The target is a DUF6968 domain-containing protein from Xanthomonas.

Target sequence: MTSIPIGDVFAQRELEFRGGDGSKQTVVVCLGKPVRDGDGPWRCPYLIEGASFRRQFWAVGEDSMQALVLAQKTVAVELEVLGKDRGGLFTWYGDTNLGLA

Starting nanobody, numbered sequentially along the chain: QVQLQESGGGLVQAGGSLRLSCTTSGRTFIVLLGSWFRQAPGEEREFVGAILFNDGSTYYADSVKGRFTISRDNAKNTFYLQMNSLKTEDTAVYYCAALVYEETEEGYEPYYYWGQGTQVTVSS

Backbone model:
């Protein structure tokens, strides 16, 4: 599968990352429009971006709704591992429940 | 680098069952999500299903719901596709794919890897 651009962002969420050293940065999660290559599966591009984070990938589903759900869940998994790797914590309005599917 | 290898493909009669395995190997890595795809001759690659390694939740294409089950073994970095009630329409090359965090000099970085595919043939 080839990479796909984020395109126009149609949904986003602003998070705060608090590092183990007490530093803070804004991290934005963006979802692009799910797209389909011919009769192939749907792909939903996503972006996780902040001063020290940049992850751009995609999730796959049978239809655009499933691809969108899996993109959100994949982002949640990436953030969990990124947080552990960086010794820090992501929050959404101060809550560790980031509200991703 | 991380490598994925499918196993368990073969020839089976309609109504039968097969279990595919996808084994992830390499140096220090964490599997985040495992996926199964399939491709019949002359067709686009089709999403079959996925499993999240953190909590085990699964997602399926409508054409396989109720017949296929994805599971994982975190200790072995392996995930599976149990295929039951097979139909001739299920004949395809099955690929596993995984989103993996792999250790680099800058910490863990995400990579998406594909297996080489395994043939599943369902005869009537």
């Amino acid at each position: 599968m080839t990479s796909i651009p984020i395109g126009d962002v149609f949904a986003q969420r602003e998070l705060e990352f608090r590092g183990g050293d007490g530093s803070k940065q804004t991290v934005v999660v963006c979802l692009g429009k799910p797209v389909r290559d011919g009769d192939g599966p749907w792909r939903c591009p996503y972006l996780i971006e902040g001063a020290s984070f940049r992850r751009q990938f995609w999730a796959v589903g049978e239809d655009s709704m499933q691809a969108l759900v899996l993109a959100q869940k994949t982002v949640a998994v990436e953030l969990e591992v990124l947080g552990k790797d960086r010794g820090g914590l992501f929050t959404w309005y101060g809550d560790t429940n980031l509200g991703l599917a | 680098q991380v490598q994925l290898q499918e196993s368990g493909g073969g020839l089976v009669q309609a109504g039968g069952s097969l279990r595919l395995s996808c084994t992830t190997s390499g140096r220090t890595f964490i599997v985040l999500l495992g996926s199964w795809f399939r491709q019949a001759p002359g067709e686009e690659r089709e999403f079959v299903g996925a499993i999240l390694f953190n909590d085990g939740s699964t997602y399926y294409a409508d054409s396989v719901k109720g017949r296929f089950t994805i599971s994982r073994d975190n200790a072995k970095n392996t995930f599976y596709l149990q295929m039951n009630s097979l139909k001739t329409e299920d004949t395809a090359v099955y690929y596993c794919a995984a989103l993996v965090y792999e250790e680099t000099e800058e910490g863990y970085e995400p990579y998406y890897y594909w297996g080489q595919g395994t043939q599943v043939t369902v005869s009537s």

All structures and binding outcomes described here are computed predictions; none is measured experimentally.

## Step 1: position 108

Replacing Y with D at position 108, in CDR3, gives a weaker predicted binder than the parent, the best design so far. Y108 lies against target D85 and forms backbone hydrogen bonds with target R55 and D85. The variant has no reliable pose, perhaps because aspartate repels D85, and is discarded.

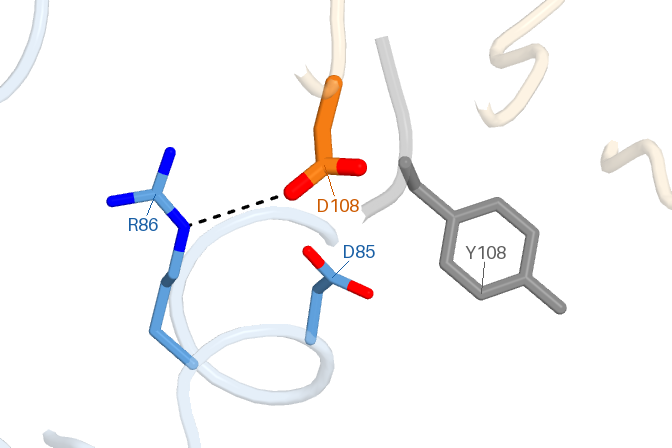
Y to D at position 108, with the old side chain gray, the new one orange and target D85 and R86 blue. Each close-up shows one of several predicted models, with close polar atoms joined by dashes; the text goes by what most predictions agree on, which may be fewer bonds.

## Step 2: positions 52 and 54

Once CDR2 carries L to Y at position 52 and N to H at position 54, the binder is expected to grip more loosely. In the parent, which is retained, L52 meets target K73 and N54 meets target V77. The variant cannot be placed with confidence, and neither replacement can be blamed individually.

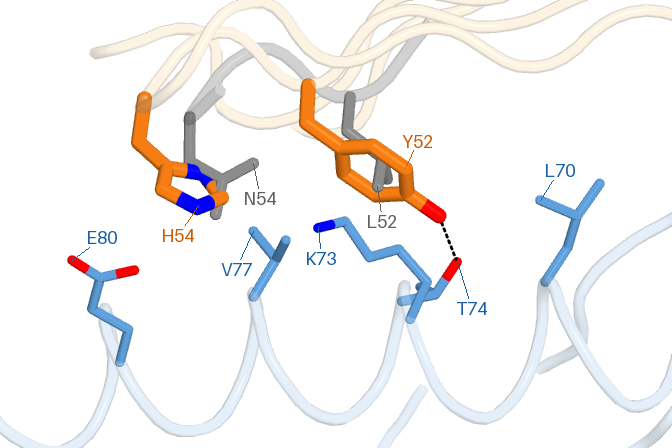
L to Y at position 52 and N to H at position 54, with target K73 and V77.

## Step 3: positions 110 and 111

With P to W at position 110 and Y to F at position 111, both in CDR3, predicted binding is enhanced. P110 touches only target R55, whereas the broad tryptophan ring also reaches the helical residues E78 and L82. Position 111 makes no lasting contact in either form. Binder Y101 shifts its hydrogen bonding from target E78 to D85, and binder F37 leaves target M1. Added packing plausibly explains the gain, although the replacements are not tested separately. Both are carried forward.

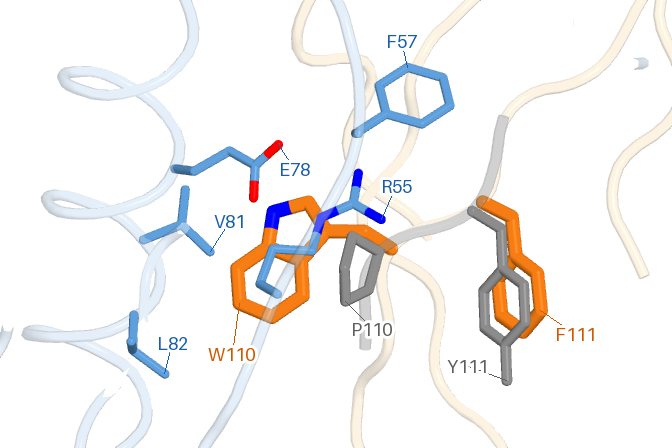
P to W at position 110 and Y to F at position 111, with target R55, E78 and L82.

## Step 4: position 54

The form with N to I at position 54 is predicted to grip less tightly and is set aside. N54 only grazes target V77 and E80, and isoleucine yields no dependable pose. A branched hydrocarbon may be a poor neighbour for the acidic E80.

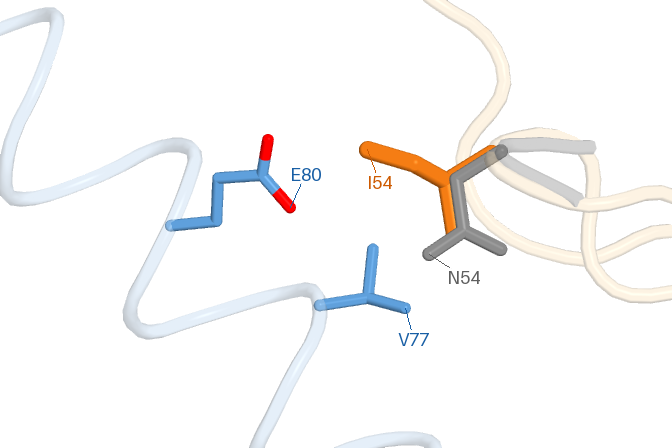
N to I at position 54, with target V77 and E80.

## Step 5: position 54

The variant with N to R at position 54 is predicted to bind far better. Where asparagine made glancing contact, arginine rests on target V77 and forms a salt bridge with E80, suggesting that both reach and positive charge help. Binder F37, L99 and Y108 also gain packing against target M1, E78 and D85, respectively. This variant becomes the parent.

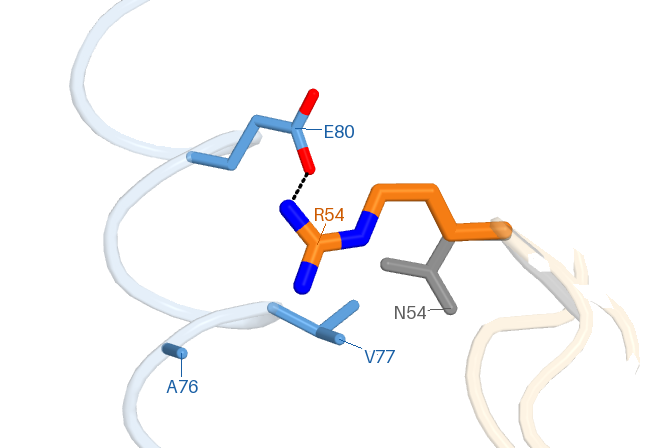
N to R at position 54, with target A76, V77 and E80.

## Step 6: position 108

The target is expected to associate much less readily with the variant carrying Y to F at position 108. Tyrosine packs against target D85, which phenylalanine scarcely reaches. The hydroxyl may suit this acidic neighbour, though so small a contact change hardly explains so large a loss. Y108 stays.

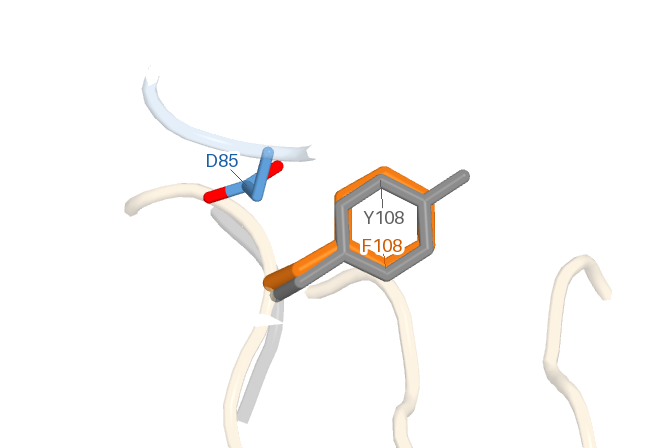
Y to F at position 108, with target D85.

## Step 7: position 52

On its own, L to Y at position 52 produces a severely compromised binder in the prediction. L52 sits against target K73, while the tyrosine variant has no trustworthy pose. Its bulk or its hydroxyl could be responsible, and the parent stands.

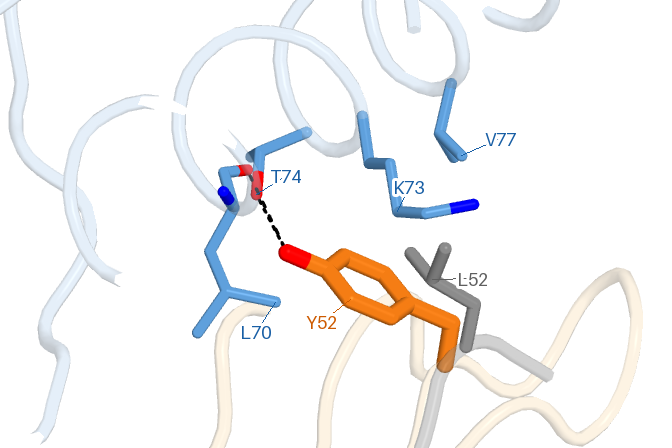
L to Y at position 52, with target L70, K73, T74 and V77.

## Step 8: position 99

Once L to Y at position 99 is made in CDR3, the modelled grip is far looser. Leucine contacts target E78; tyrosine hydrogen-bonds to target R55 and E78 and packs against F57, T74 and E78. However, binder L32 and Y108 lose their packing with target V81 and D85, and binder D62 loses its backbone hydrogen bond to target E62. The larger ring may gain local contacts by unsettling the wider interface, and it is not kept.

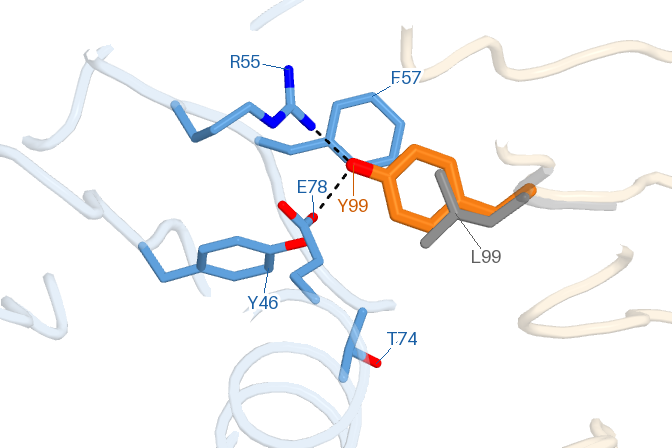
L to Y at position 99, with target R55, F57, T74 and E78.

## Step 9: position 54

With R to V at position 54, predicted binding is sharply diminished. Arginine contacts target V77 and pairs with E80, whereas the valine variant cannot be positioned reliably. The likely cause is that a short, uncharged side chain cannot supply the salt bridge. R54 remains.

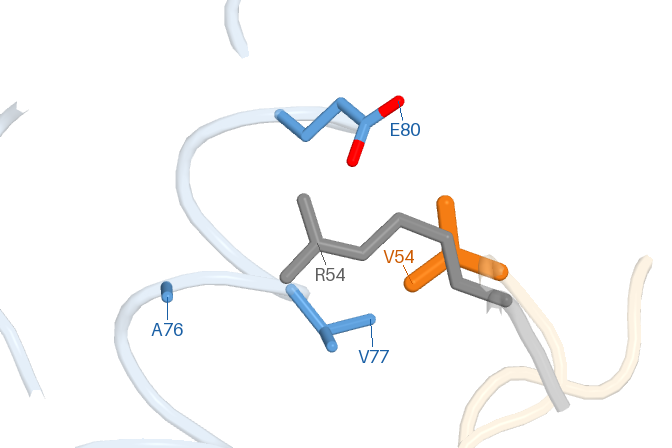
R to V at position 54, with target V77 and E80.

## Step 10: positions 33 and 52

The form combining L to S at position 33, in CDR1, with L to Y at position 52 is predicted to grip much less tightly and is dropped. In the parent, L33 brushes target T74 and L52 meets K73; the variant's pose is uncertain. Tyrosine is already unfavorable alone, so the effect of serine is unknown.

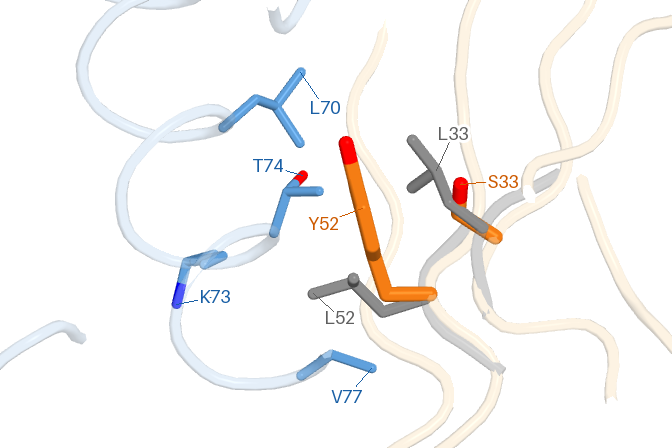
L to Y at position 52 and L to S at position 33, laid onto the parent's pose, with target K73 and T74.

## Step 11: positions 33 and 110

The variant with L to E at position 33 and W to N at position 110 is computed to bind far worse. L33 skims target T74, while W110 covers target R55, E78, V81 and L82. No convincing pose emerges. Losing the ring could be costly, as could adding an acid near an acidic helix, and neither replacement is kept.

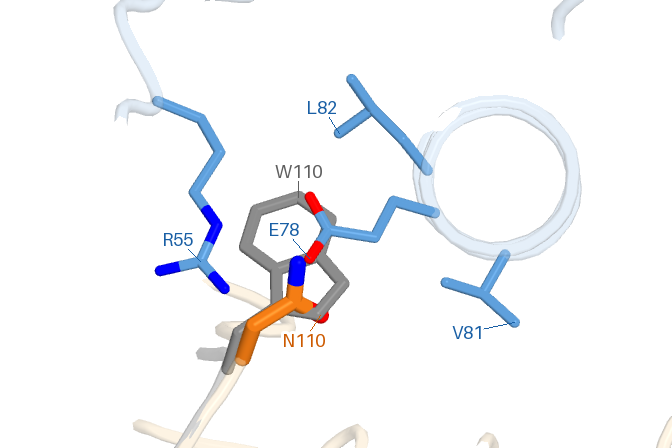
W to N at position 110, laid onto the parent's pose, with target R55, E78, V81 and L82.

## Step 12: position 101

The target is predicted to associate far less readily with the variant bearing Y to A at position 101, in CDR3. Tyrosine lies against target V81 and D85 and hydrogen-bonds to the latter. Alanine hardly reaches V81, and binder L32 also loses contact with it. Y101, which is retained, probably secures this end of the target helix.

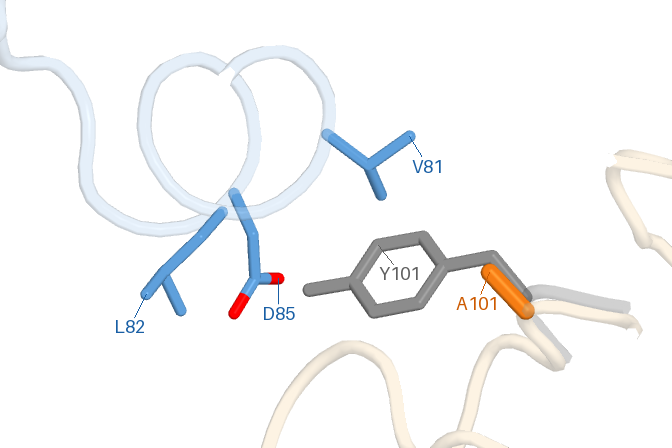
Y to A at position 101, with target V81, L82 and D85.

## Step 13: positions 54 and 110

Combining R to S at position 54 with W to A at position 110 gives a heavily compromised predicted binder, with no settled pose. The small side chains presumably replace neither arginine's bridge to target E80 nor tryptophan's packing around target L82. Their shares of the loss are unresolved, and the parent is unchanged.

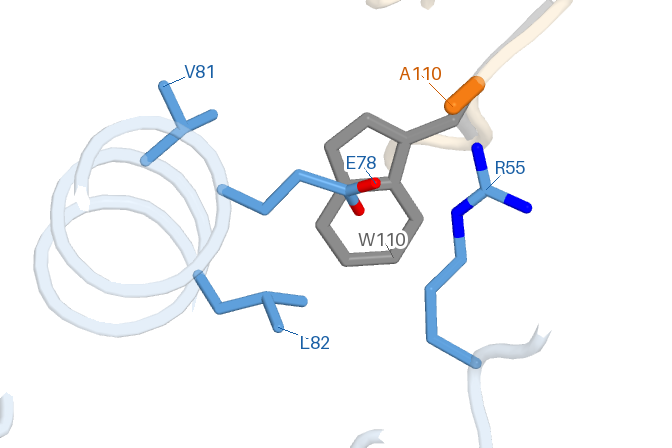
W to A at position 110, with target R55, E78, V81 and L82.

## Step 14: position 52

Once L to F at position 52 is made, the binder is expected to grip more tightly. Leucine contacts target K73 alone, whereas phenylalanine spreads over L70, K73, T74 and V77 along one helical face. A ring evidently fits, suggesting that tyrosine's difficulty lies in accommodating its hydroxyl. F52 is carried forward.

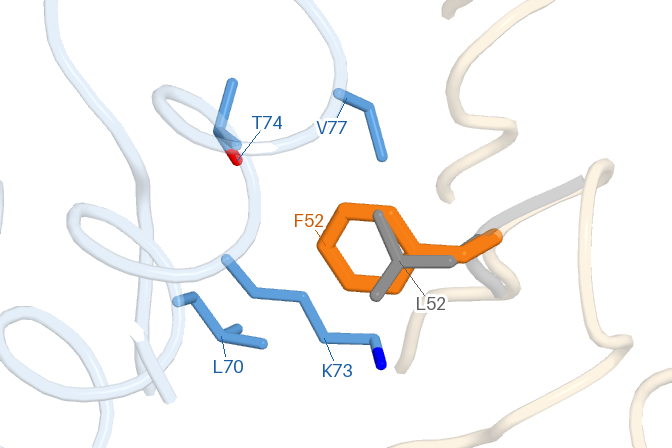
L to F at position 52, with target L70, K73, T74 and V77.

## Step 15: position 112

With Y to I at position 112, in CDR3, modelled binding is greatly diminished. Y112 rests on F57 and W58 of a target strand, and the isoleucine variant lacks a credible pose. These aromatic residues may need a flat ring as their partner, and Y112 stays.

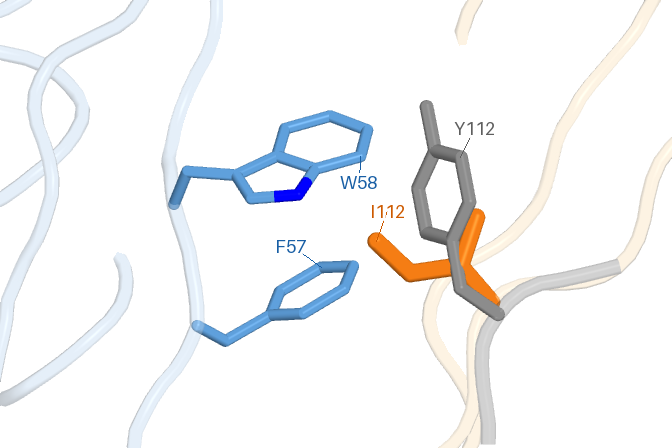
Y to I at position 112, laid onto the parent's pose, with target F57 and W58.

## Step 16: positions 54 and 55

The form with R to H at position 54 and D to E at position 55 is predicted to grip far less tightly and is rejected. Either acid at binder position 55 forms a salt bridge with target K73, but histidine only grazes target E80. Loss of arginine's bridge is the likelier cause, though it is not isolated here.

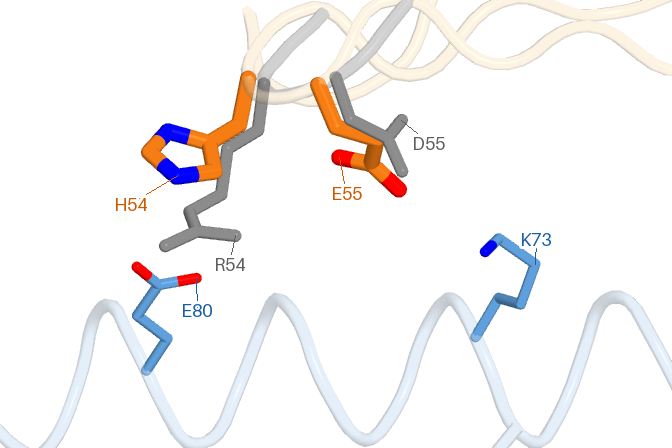
R to H at position 54 and D to E at position 55, with target K73 and E80.

## Step 17: position 110

The variant with W to L at position 110 is expected to bind much worse. Tryptophan spans target R55, E78, V81 and L82, while leucine leaves the pose undetermined. Hydrophobicity alone seems insufficient without the breadth of the indole ring. W110 is retained.

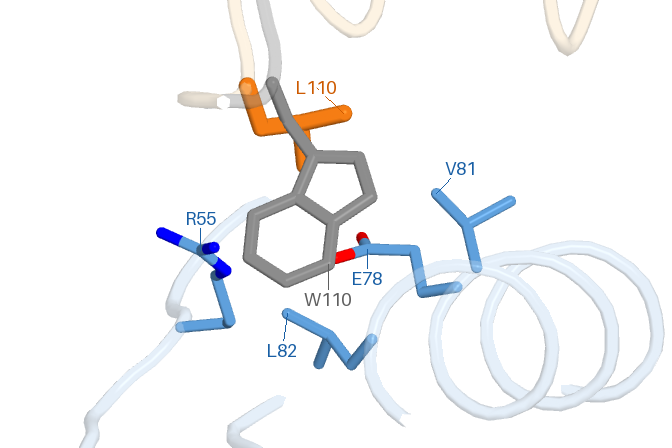
W to L at position 110, with target R55, E78, V81 and L82.

## Step 18: positions 52 and 55

Predicted association is far less favorable with F to D at position 52 and D to W at position 55. The pair removes both the ring covering target L70, K73, T74 and V77 and the acid that pairs with K73. Either loss could matter, but no reliable pose distinguishes them. Neither replacement is adopted.

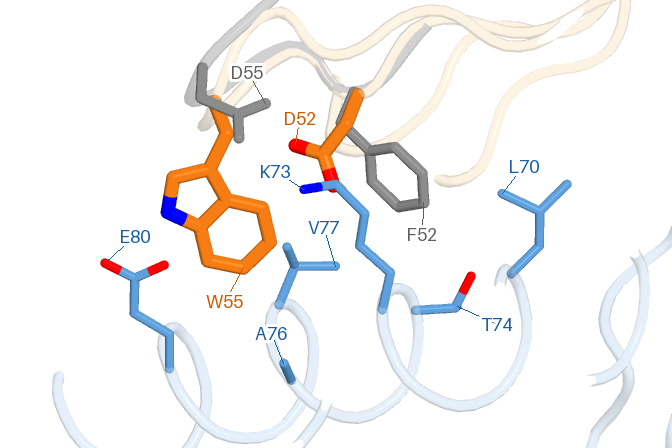
F to D at position 52 and D to W at position 55, laid onto the parent's pose, with target L70, K73 and V77.

## Step 19: position 54

The replacement R to Y at position 54 yields a much weaker predicted binder. Tyrosine still packs against target E80 and forms a hydrogen bond in place of the salt bridge. A neutral donor apparently cannot substitute for the positive charge, and the parent stands.

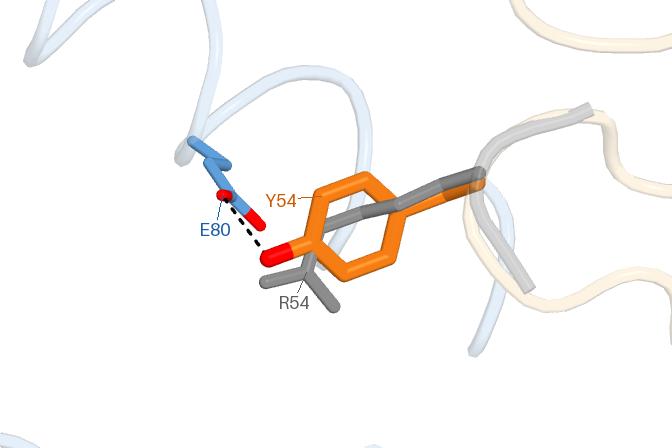
R to Y at position 54, with target E80.

## The resulting design

The best design is that of step 14, which carries F52, R54, W110 and F111. It has a confidently modelled interface and is predicted to bind far better than the starting nanobody.

Final sequence: QVQLQESGGGLVQAGGSLRLSCTTSGRTFIVLLGSWFRQAPGEEREFVGAIFFRDGSTYYADSVKGRFTISRDNAKNTFYLQMNSLKTEDTAVYYCAALVYEETEEGYEWFYYWGQGTQVTVSS

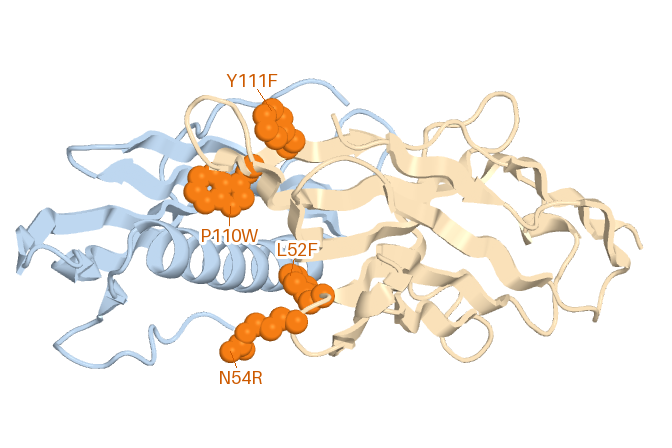
The final complex, with the target pale blue, the binder pale orange and side chains that differ from the start as orange spheres.

The predictions favor aromatic packing along the target's helical surface, flanked by complementary charges. In CDR2, they favor phenylalanine at position 52 against target L70, K73, T74 and V77, and arginine at position 54 opposite target E80, with binder D55 pairing with K73. In CDR3, they favor tryptophan at position 110 between target R55 and the helix, tyrosines at 101 and 108 beside target D85, and tyrosine at 112 on target F57 and W58. Binder F37, F47 and Y59 also contact the target but remain untested.

The predictions disfavor tyrosine at binder positions 52 and 99, uncharged residues at 54, and smaller side chains at 101, 108, 110 or 112. They also caution against gaining contacts at one position at the expense of the surrounding interface.